# Tuning a minibinder against a cold-shock protein

The binder covers an exposed β-sheet face of a cold-shock protein from Bifidobacteriaceae. This surface carries a tryptophan and several phenylalanines, with an aspartate beside them and a loop bearing serine and lysine nearby. The 63-residue binder lays its first helix across this face.

Target sequence: MPSGRVRWFDAKKGFGFIESDDGHDVFLPQTALPKDTRDVRKGAKVEYSVIDGSKGPVAMDVTFVKSAPSLVKATRPKPDDMSAIVEDLIKLLDSAGNQLRRHRYPSASDSKKLATLLRAVADNFDVQE

Starting binder: MQTRRQLEMTIGYFFDEFARARREAENAPDPVEGRRRYRRTVTEGLPVLRDTIREYRRARRAQ

Predicted structure:
């Protein structure tokens, strides 16, 4: 999958350019961006598909590549705070396990809360150095 | 802030889009909707294309 970084994007004009990892420019129309994209930062890492335009490559189906789920170690919660989060997660998992044994998933609200905590905990154990 | 090469790519993109939108309108299963989409594409793109062409000509003269 081609990848690169946004050189710039002009929201008023509705286009910009990507610098591909190979070092060449790729035209970035607003229509290639994910729905409801509001801010396109210079230097944002992207993956995209390429169409050959008459004057050069044009991006489509752009995805912004975040460094999620990884975090720099220095931005982790303190261990005491993380312990409290883990305790809450254990309680939610225990409740979910009981409901699953009764052949039911947790409510949509509880499922979303559980998923949010699972992602947050995973991100803070799986840090990037 | 476009380079000369970027200006050429931008101009090419809008001409490609106009040509594609025209072909889609000519082949549309609903010709009224096809013409409407073509007209929108041109109406929205023409001011940007015009400004880009002006910038390109200015950049060429400055060399």
């Amino acid at each position: 999958m081609p990848s690169g970084r946004v050189r710039w994007f002009d929201a008023k004009k509705g286009f910009g350019f990507i610098e591909s990892d190979d070092g060449h420019d790729v035209f970035l129309p607003q229509t290639a961006l994910p729905k409801d994209t509001r801010d396109v930062r210079k230097g944002a890492k992207v993956e995209y598909s390429v169409i050959d335009g008459s004057k050069g490559p044009v991006a489509m189906d752009v995805t912004f590549v975040k460094s999620a789920p990884s975090l720099v170690k220095a931005t982790r919660p303190k261990p005491d705070d993380m312990s409290a989060i883990v305790e809450d997660l254990i309680k939610l998992l225990d409740s979910a396990g009981n409901q699953l044994r009764r052949h039911r998933y947790p409510s949509a609200s509880d499922s979303k809360k559980l998923a949010t905590l699972l992602r947050a905990v995973a991100d803070n154990f799986d840090v990037q150095e | 802030m476009q380079t000369r090469r970027q200006l050429e790519m931008t101009i090419g993109y809008f001409f490609d889009e106009f040509a594609r939108a025209r072909r889609e309108a000519e082949n549309a299963p609903d010709p009224v909707e096809g013409r409407r989409r073509y007209r929108r594409t041109v109406t929205e793109g023409l001011p940007v294309l015009r400004d880009t062409i002006r910038e390109y000509r200015r950049a060429r003269r400055a060399q």

All structures here are computed, and every verdict on binding comes from a predicted interface score, not a measurement. Replacements are always in the binder, and each design is compared with the parent sequence, meaning the best one so far.

## Helix 1 on the aromatic face

Replacing tyrosine 13 with alanine is predicted to be severely damaging. In the parent sequence, Tyr13 rests against the target's Phe27, Pro29 and Val58. Alanine gives no reliable binding pose, probably because a methyl group cannot cover that hydrophobic patch.

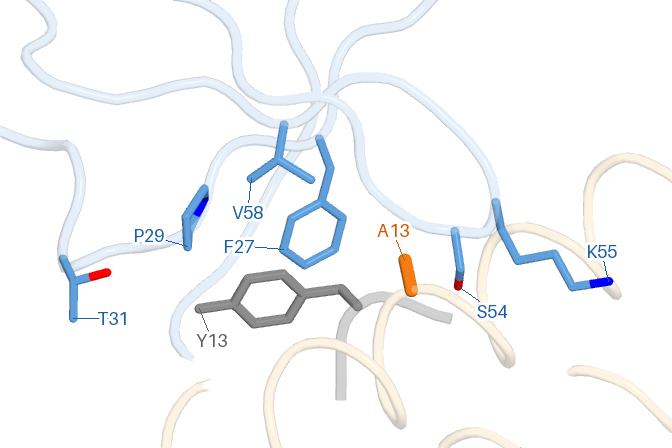
Tyrosine 13 to alanine, overlaid on the parent pose, with the old side chain gray, the new one orange and target residues, including Phe27, Pro29 and Val58, blue. Each close-up shows one of several predicted models, with close polar atoms joined by dashes; the text counts only contacts that most of the models share.

The next design combines methionine 9 to arginine with threonine 10 to valine, and is far inferior by the score. Met9 nestles among the target's Phe17, Asp25, Val26, Gly56 and Pro57, while Thr10 meets its Phe15 and Phe27. The variant cannot be placed confidently. Burying a charge in methionine's place is a plausible cause, though valine may contribute.

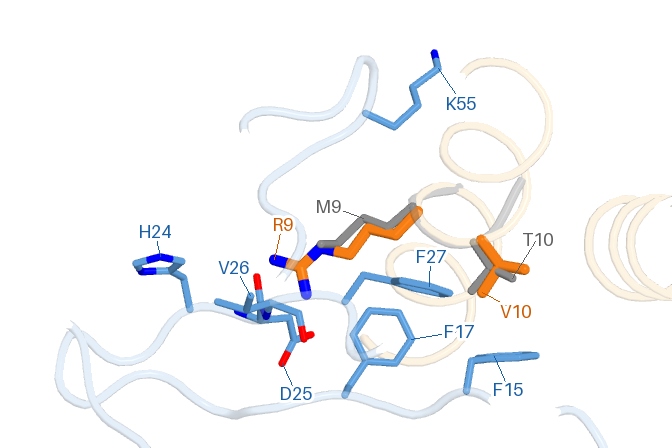
Methionine 9 to arginine and threonine 10 to valine, overlaid near target Phe15, Phe17, Asp25 and Phe27.

Glutamine 6 to isoleucine with threonine 10 to tryptophan is predicted to destabilize the complex greatly. Gln6 lies against target Phe17 and Asp25 and hydrogen-bonds to the latter. Isoleucine cannot make that bond, and tryptophan may crowd Thr10's site, but no dependable pose emerges to check either idea.

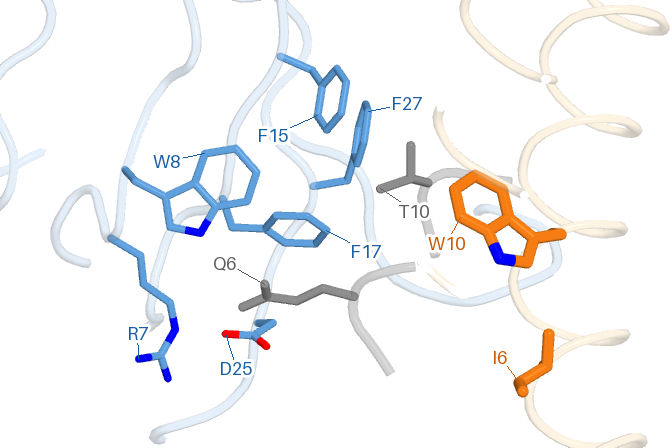
Glutamine 6 to isoleucine and threonine 10 to tryptophan, overlaid near target Phe15, Phe17, Asp25 and Phe27.

Changing glycine 12 to tyrosine is expected to give a weaker binder. Gly12 only grazes Ser54 and Lys55 in the target's loop. With tyrosine the placement becomes uncertain, perhaps because a large ring fits poorly so close to the loop.

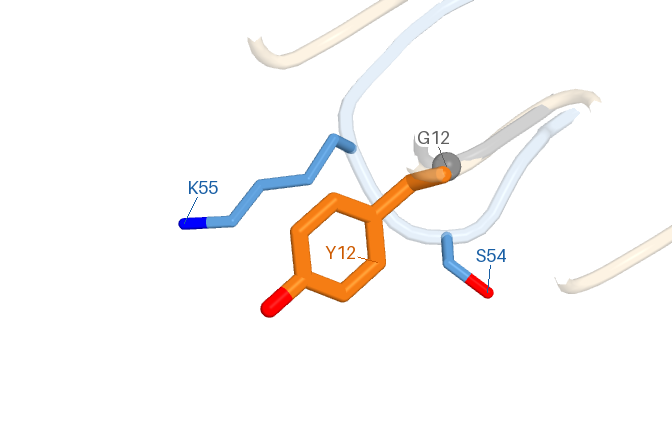
Glycine 12 to tyrosine beside target Ser54 and Lys55.

Together, glutamine 2 to leucine and tyrosine 13 to phenylalanine are predicted to be deleterious. Gln2, in the binder's opening loop, touches target Trp8 and Phe15. Phenylalanine keeps Tyr13's ring and drops only its hydroxyl, yet the design has no trustworthy pose. Either replacement could be responsible.

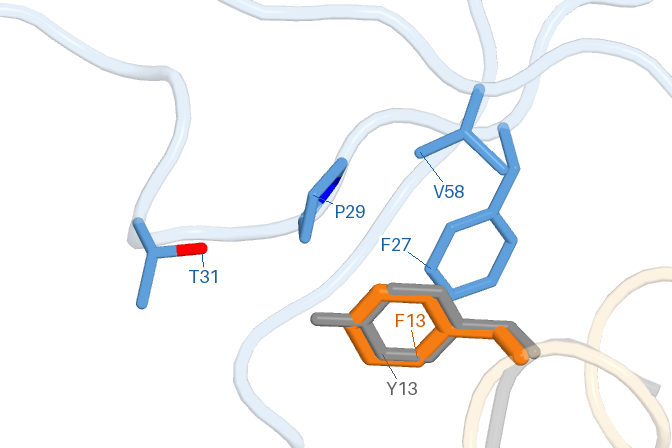
Tyrosine 13 to phenylalanine with target Phe27, Pro29, Thr31 and Val58.

On its own, threonine 10 to tryptophan is predicted to be highly damaging. The small threonine fits against target Phe15 and Phe27, whereas the tryptophan variant finds no convincing fit, likely for lack of room. This replacement could by itself account for the earlier result with isoleucine at position 6.

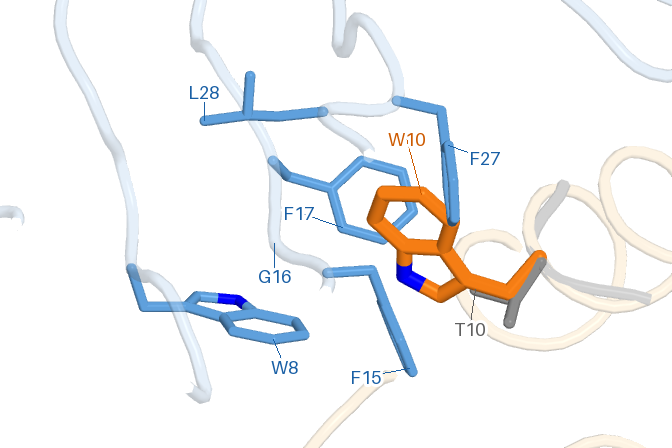
Threonine 10 to tryptophan, overlaid near target Trp8, Phe15, Phe17 and Phe27.

A design with glutamine 6 to glutamate and aspartate 16 to glutamate is expected to be a much weaker binder. In the parent sequence, Gln6 hydrogen-bonds to target Asp25, and Asp16 to both the backbone and side chain of target Ser54. The new arrangement is unresolved. Glu6 might repel the target's aspartate, and the longer Glu16 might overshoot the serine.

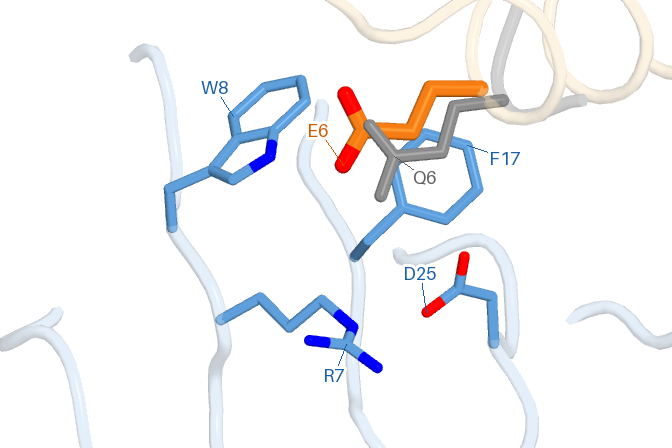
Glutamine 6 to glutamate, overlaid near target Arg7, Trp8, Phe17 and Asp25.

## Outlying positions and the patch around target Pro29

Tyrosine 38 to glutamate, in helix 2, is predicted to be beneficial and joins the parent sequence. Neither residue makes lasting contact with the target, so the contacts do not explain the gain.

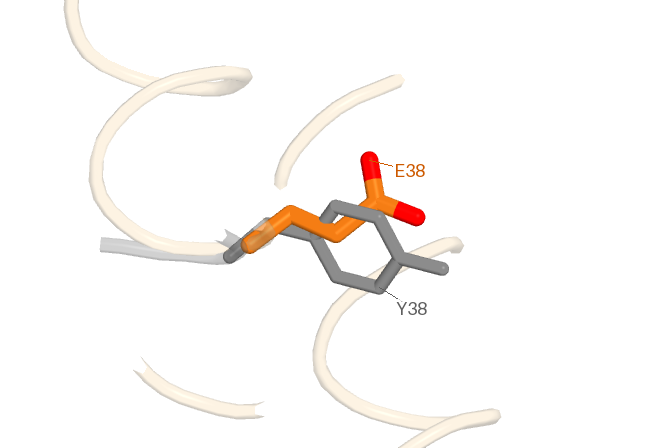
Tyrosine 38 to glutamate, with no target residue close enough to draw.

On this new background, tyrosine 13 to valine is far inferior by the score. Tyrosine's packing on target Phe27, Pro29 and Val58 gives way to an uncertain pose. Valine is hydrophobic but probably too short to span the patch.

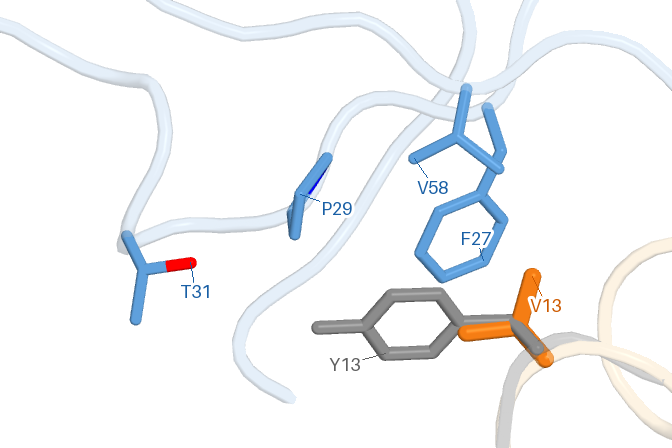
Tyrosine 13 to valine with target Phe27, Pro29 and Val58.

Pairing arginine 4 to isoleucine with threonine 43 to serine is predicted to be advantageous, and both are carried forward. These positions, in helices 1 and 2 respectively, make no persistent target contact before or after. The gain has no evident interface explanation and cannot be assigned to either one.

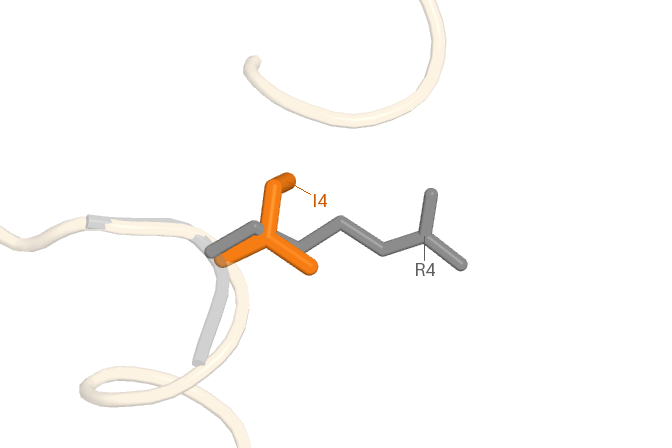
Arginine 4 to isoleucine, with no target residue within drawing range.

Tyrosine 13 to isoleucine is predicted to be strongly deleterious. Isoleucine offers one more carbon than valine to the patch that tyrosine covers, but still yields no reliable pose. Its branched shape may be a poor substitute for a flat ring.

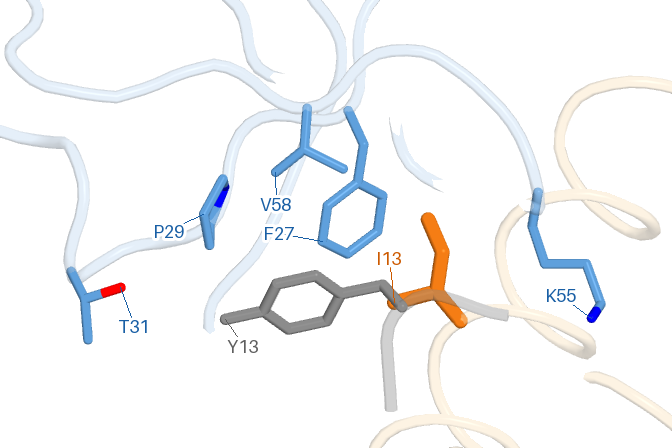
Tyrosine 13 to isoleucine with target Phe27, Pro29 and Val58.

With tyrosine 13 to asparagine and valine 48 to isoleucine, the expected result is a far weaker binder. Val48 reaches from helix 2 to target Phe15, and neither new residue can be placed with confidence. A short polar amide seems ill suited to Tyr13's hydrophobic site, although the effect of Ile48 is not isolated.

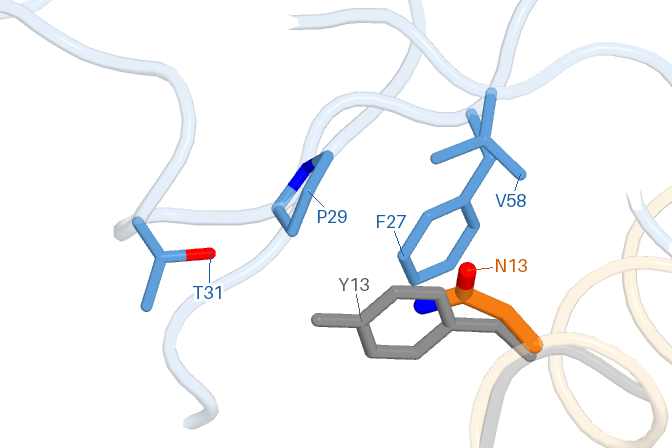
Tyrosine 13 to asparagine, overlaid near target Phe27, Pro29 and Val58.

Tyrosine 13 to glutamate is predicted to destabilize the complex severely. No clear pose remains. Keeping the old one would press a carboxylate against target Phe27, Pro29 and Val58, presumably stripping its water without supplying a countercharge.

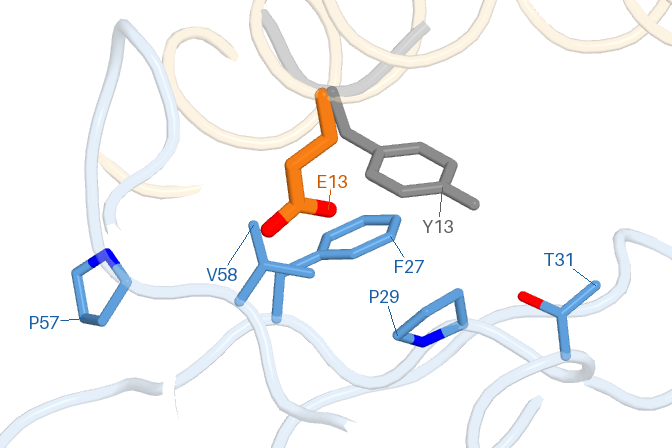
Tyrosine 13 to glutamate, overlaid near target Phe27, Pro29, Pro57 and Val58.

Switching tyrosine 13 to leucine is also markedly inferior by the score. Leucine suits helices and is nonpolar, yet no dependable packing replaces tyrosine's. This suggests that the patch needs a ring's shape or reach as well as hydrophobicity.

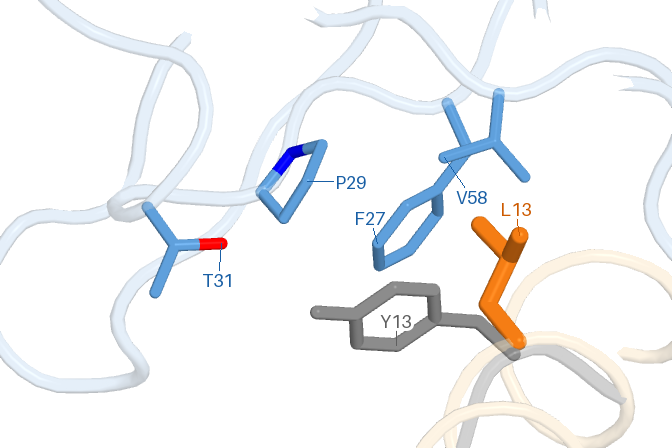
Tyrosine 13 to leucine, overlaid near target Phe27, Pro29 and Val58.

## The binder's N-terminal end and the target's loop

Glutamine 2 to methionine with glutamate 8 to aspartate is predicted to stabilize the complex, and this design becomes the parent sequence. Met2 keeps glutamine's contacts with target Trp8 and Phe15, and its flexible, sulfur-containing chain may suit those rings better. In helix 1, Glu8 only brushes target Lys55, whereas Asp8 packs against it and forms a salt bridge. Either change, or both, could supply the gain.

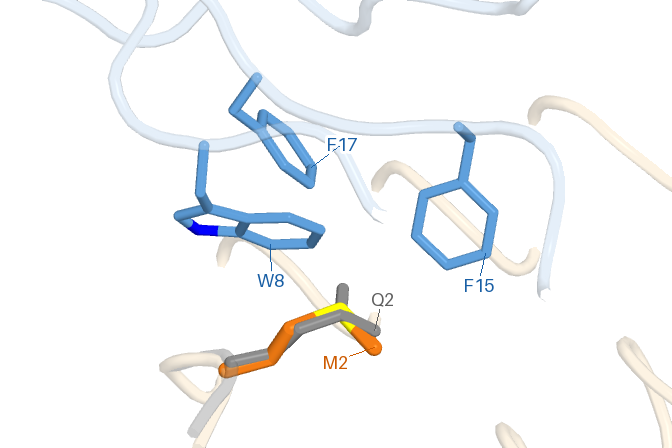
Glutamine 2 to methionine with target Trp8, Phe15 and Phe17.

Combining glutamine 6 to lysine with valine 48 to tyrosine is predicted to be very damaging. Gln6 rests on target Phe17 and hydrogen-bonds to Asp25, while Val48 touches target Phe15. Lysine could in principle pair with the aspartate, but no credible pose appears. Its charge may sit badly beside the ring, or Tyr48 may be too bulky.

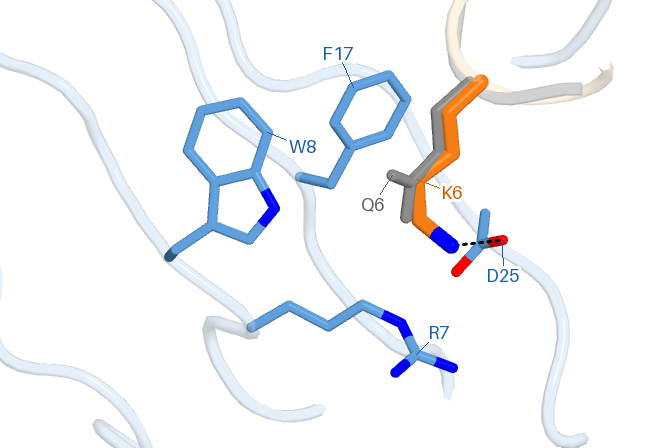
Glutamine 6 to lysine with target Arg7, Trp8, Phe17 and Asp25.

## Around target Phe27 and Phe15

Tyrosine 13 to valine, repeated in the current parent sequence, is expected to give a weaker binder, though the drop is smaller than before. This time there is a pose to inspect: Val13 reaches target Phe27 but loses Pro29 and Val58. Elsewhere, Gln6 gains packing on target Asp25 and Val48 loses target Phe15, suggesting that the binder shifts. The replacements adopted in between may cushion the loss of the ring.

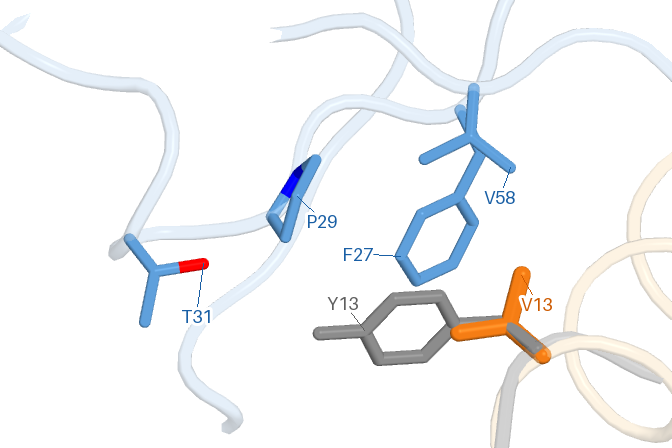
Tyrosine 13 to valine with target Phe27, Pro29, Thr31 and Val58.

Phenylalanine 14 to tyrosine is predicted to be neutral, so the parent sequence stays. Phe14, in helix 1, leans on target Phe15, while Tyr14 makes only glancing contact with target Lys13, Phe15 and Phe27. The site apparently accommodates a hydroxyl without benefiting from it.

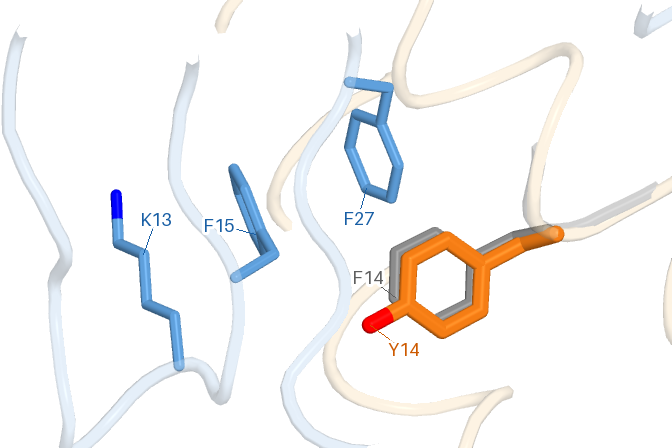
Phenylalanine 14 to tyrosine with target Lys13, Phe15 and Phe27.

Arginine 5 to methionine with phenylalanine 14 to aspartate is predicted to be strongly deleterious. Arg5, which hydrogen-bonds to the backbone of target Lys55 in the starting design, now only skims that residue and Gly56. The variant's pose is unreliable. Trading a ring for a charge beside target Phe15 is a plausible cause, but the two effects are not separated.

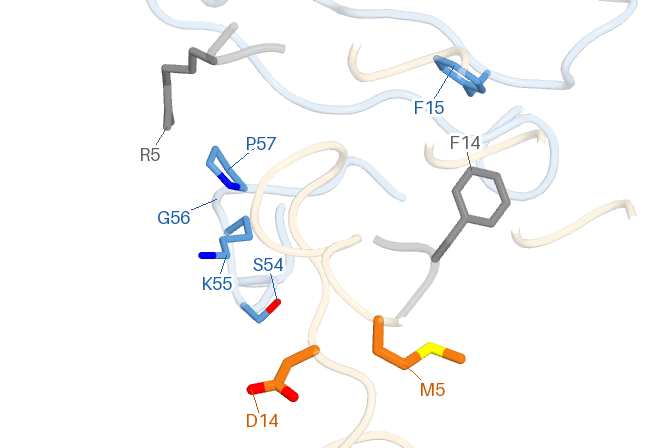
Arginine 5 to methionine and phenylalanine 14 to aspartate, overlaid near target Phe15, Lys55 and Gly56.

## The whole interface

The best design carries glutamine 2 to methionine, arginine 4 to isoleucine, glutamate 8 to aspartate, tyrosine 38 to glutamate and threonine 43 to serine. It is far superior to the start by the score, and its interface is predicted with confidence.

Final binder: MMTIRQLDMTIGYFFDEFARARREAENAPDPVEGRRRERRTVSEGLPVLRDTIREYRRARRAQ

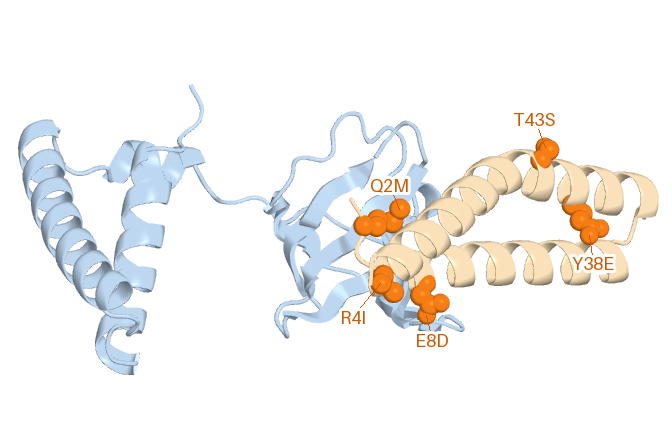
The final complex, with the target pale blue, the binder pale orange and side chains that differ from the start as orange spheres.

The predictions favor a binder that covers the target's aromatic face with closely fitting side chains. The clearest preference is for tyrosine at position 13, over target Phe27, Pro29 and Val58. Around it they favor a small residue such as threonine at 10 and accept phenylalanine or tyrosine at 14. Met9 and Val48 complete the nonpolar core and Met2 covers target Trp8, though evidence for these comes only from paired replacements. The same caution applies to the favored polar partners: Gln6 for target Asp25, Asp8 for target Lys55 and Asp16 for target Ser54.

The predictions disfavor aliphatic, small polar or acidic residues at 13, large rings at 10 or 12 and, less certainly, charges at 6, 9 or 14. Positions away from the target are also worth varying, since they can improve predicted binding without making contacts of their own.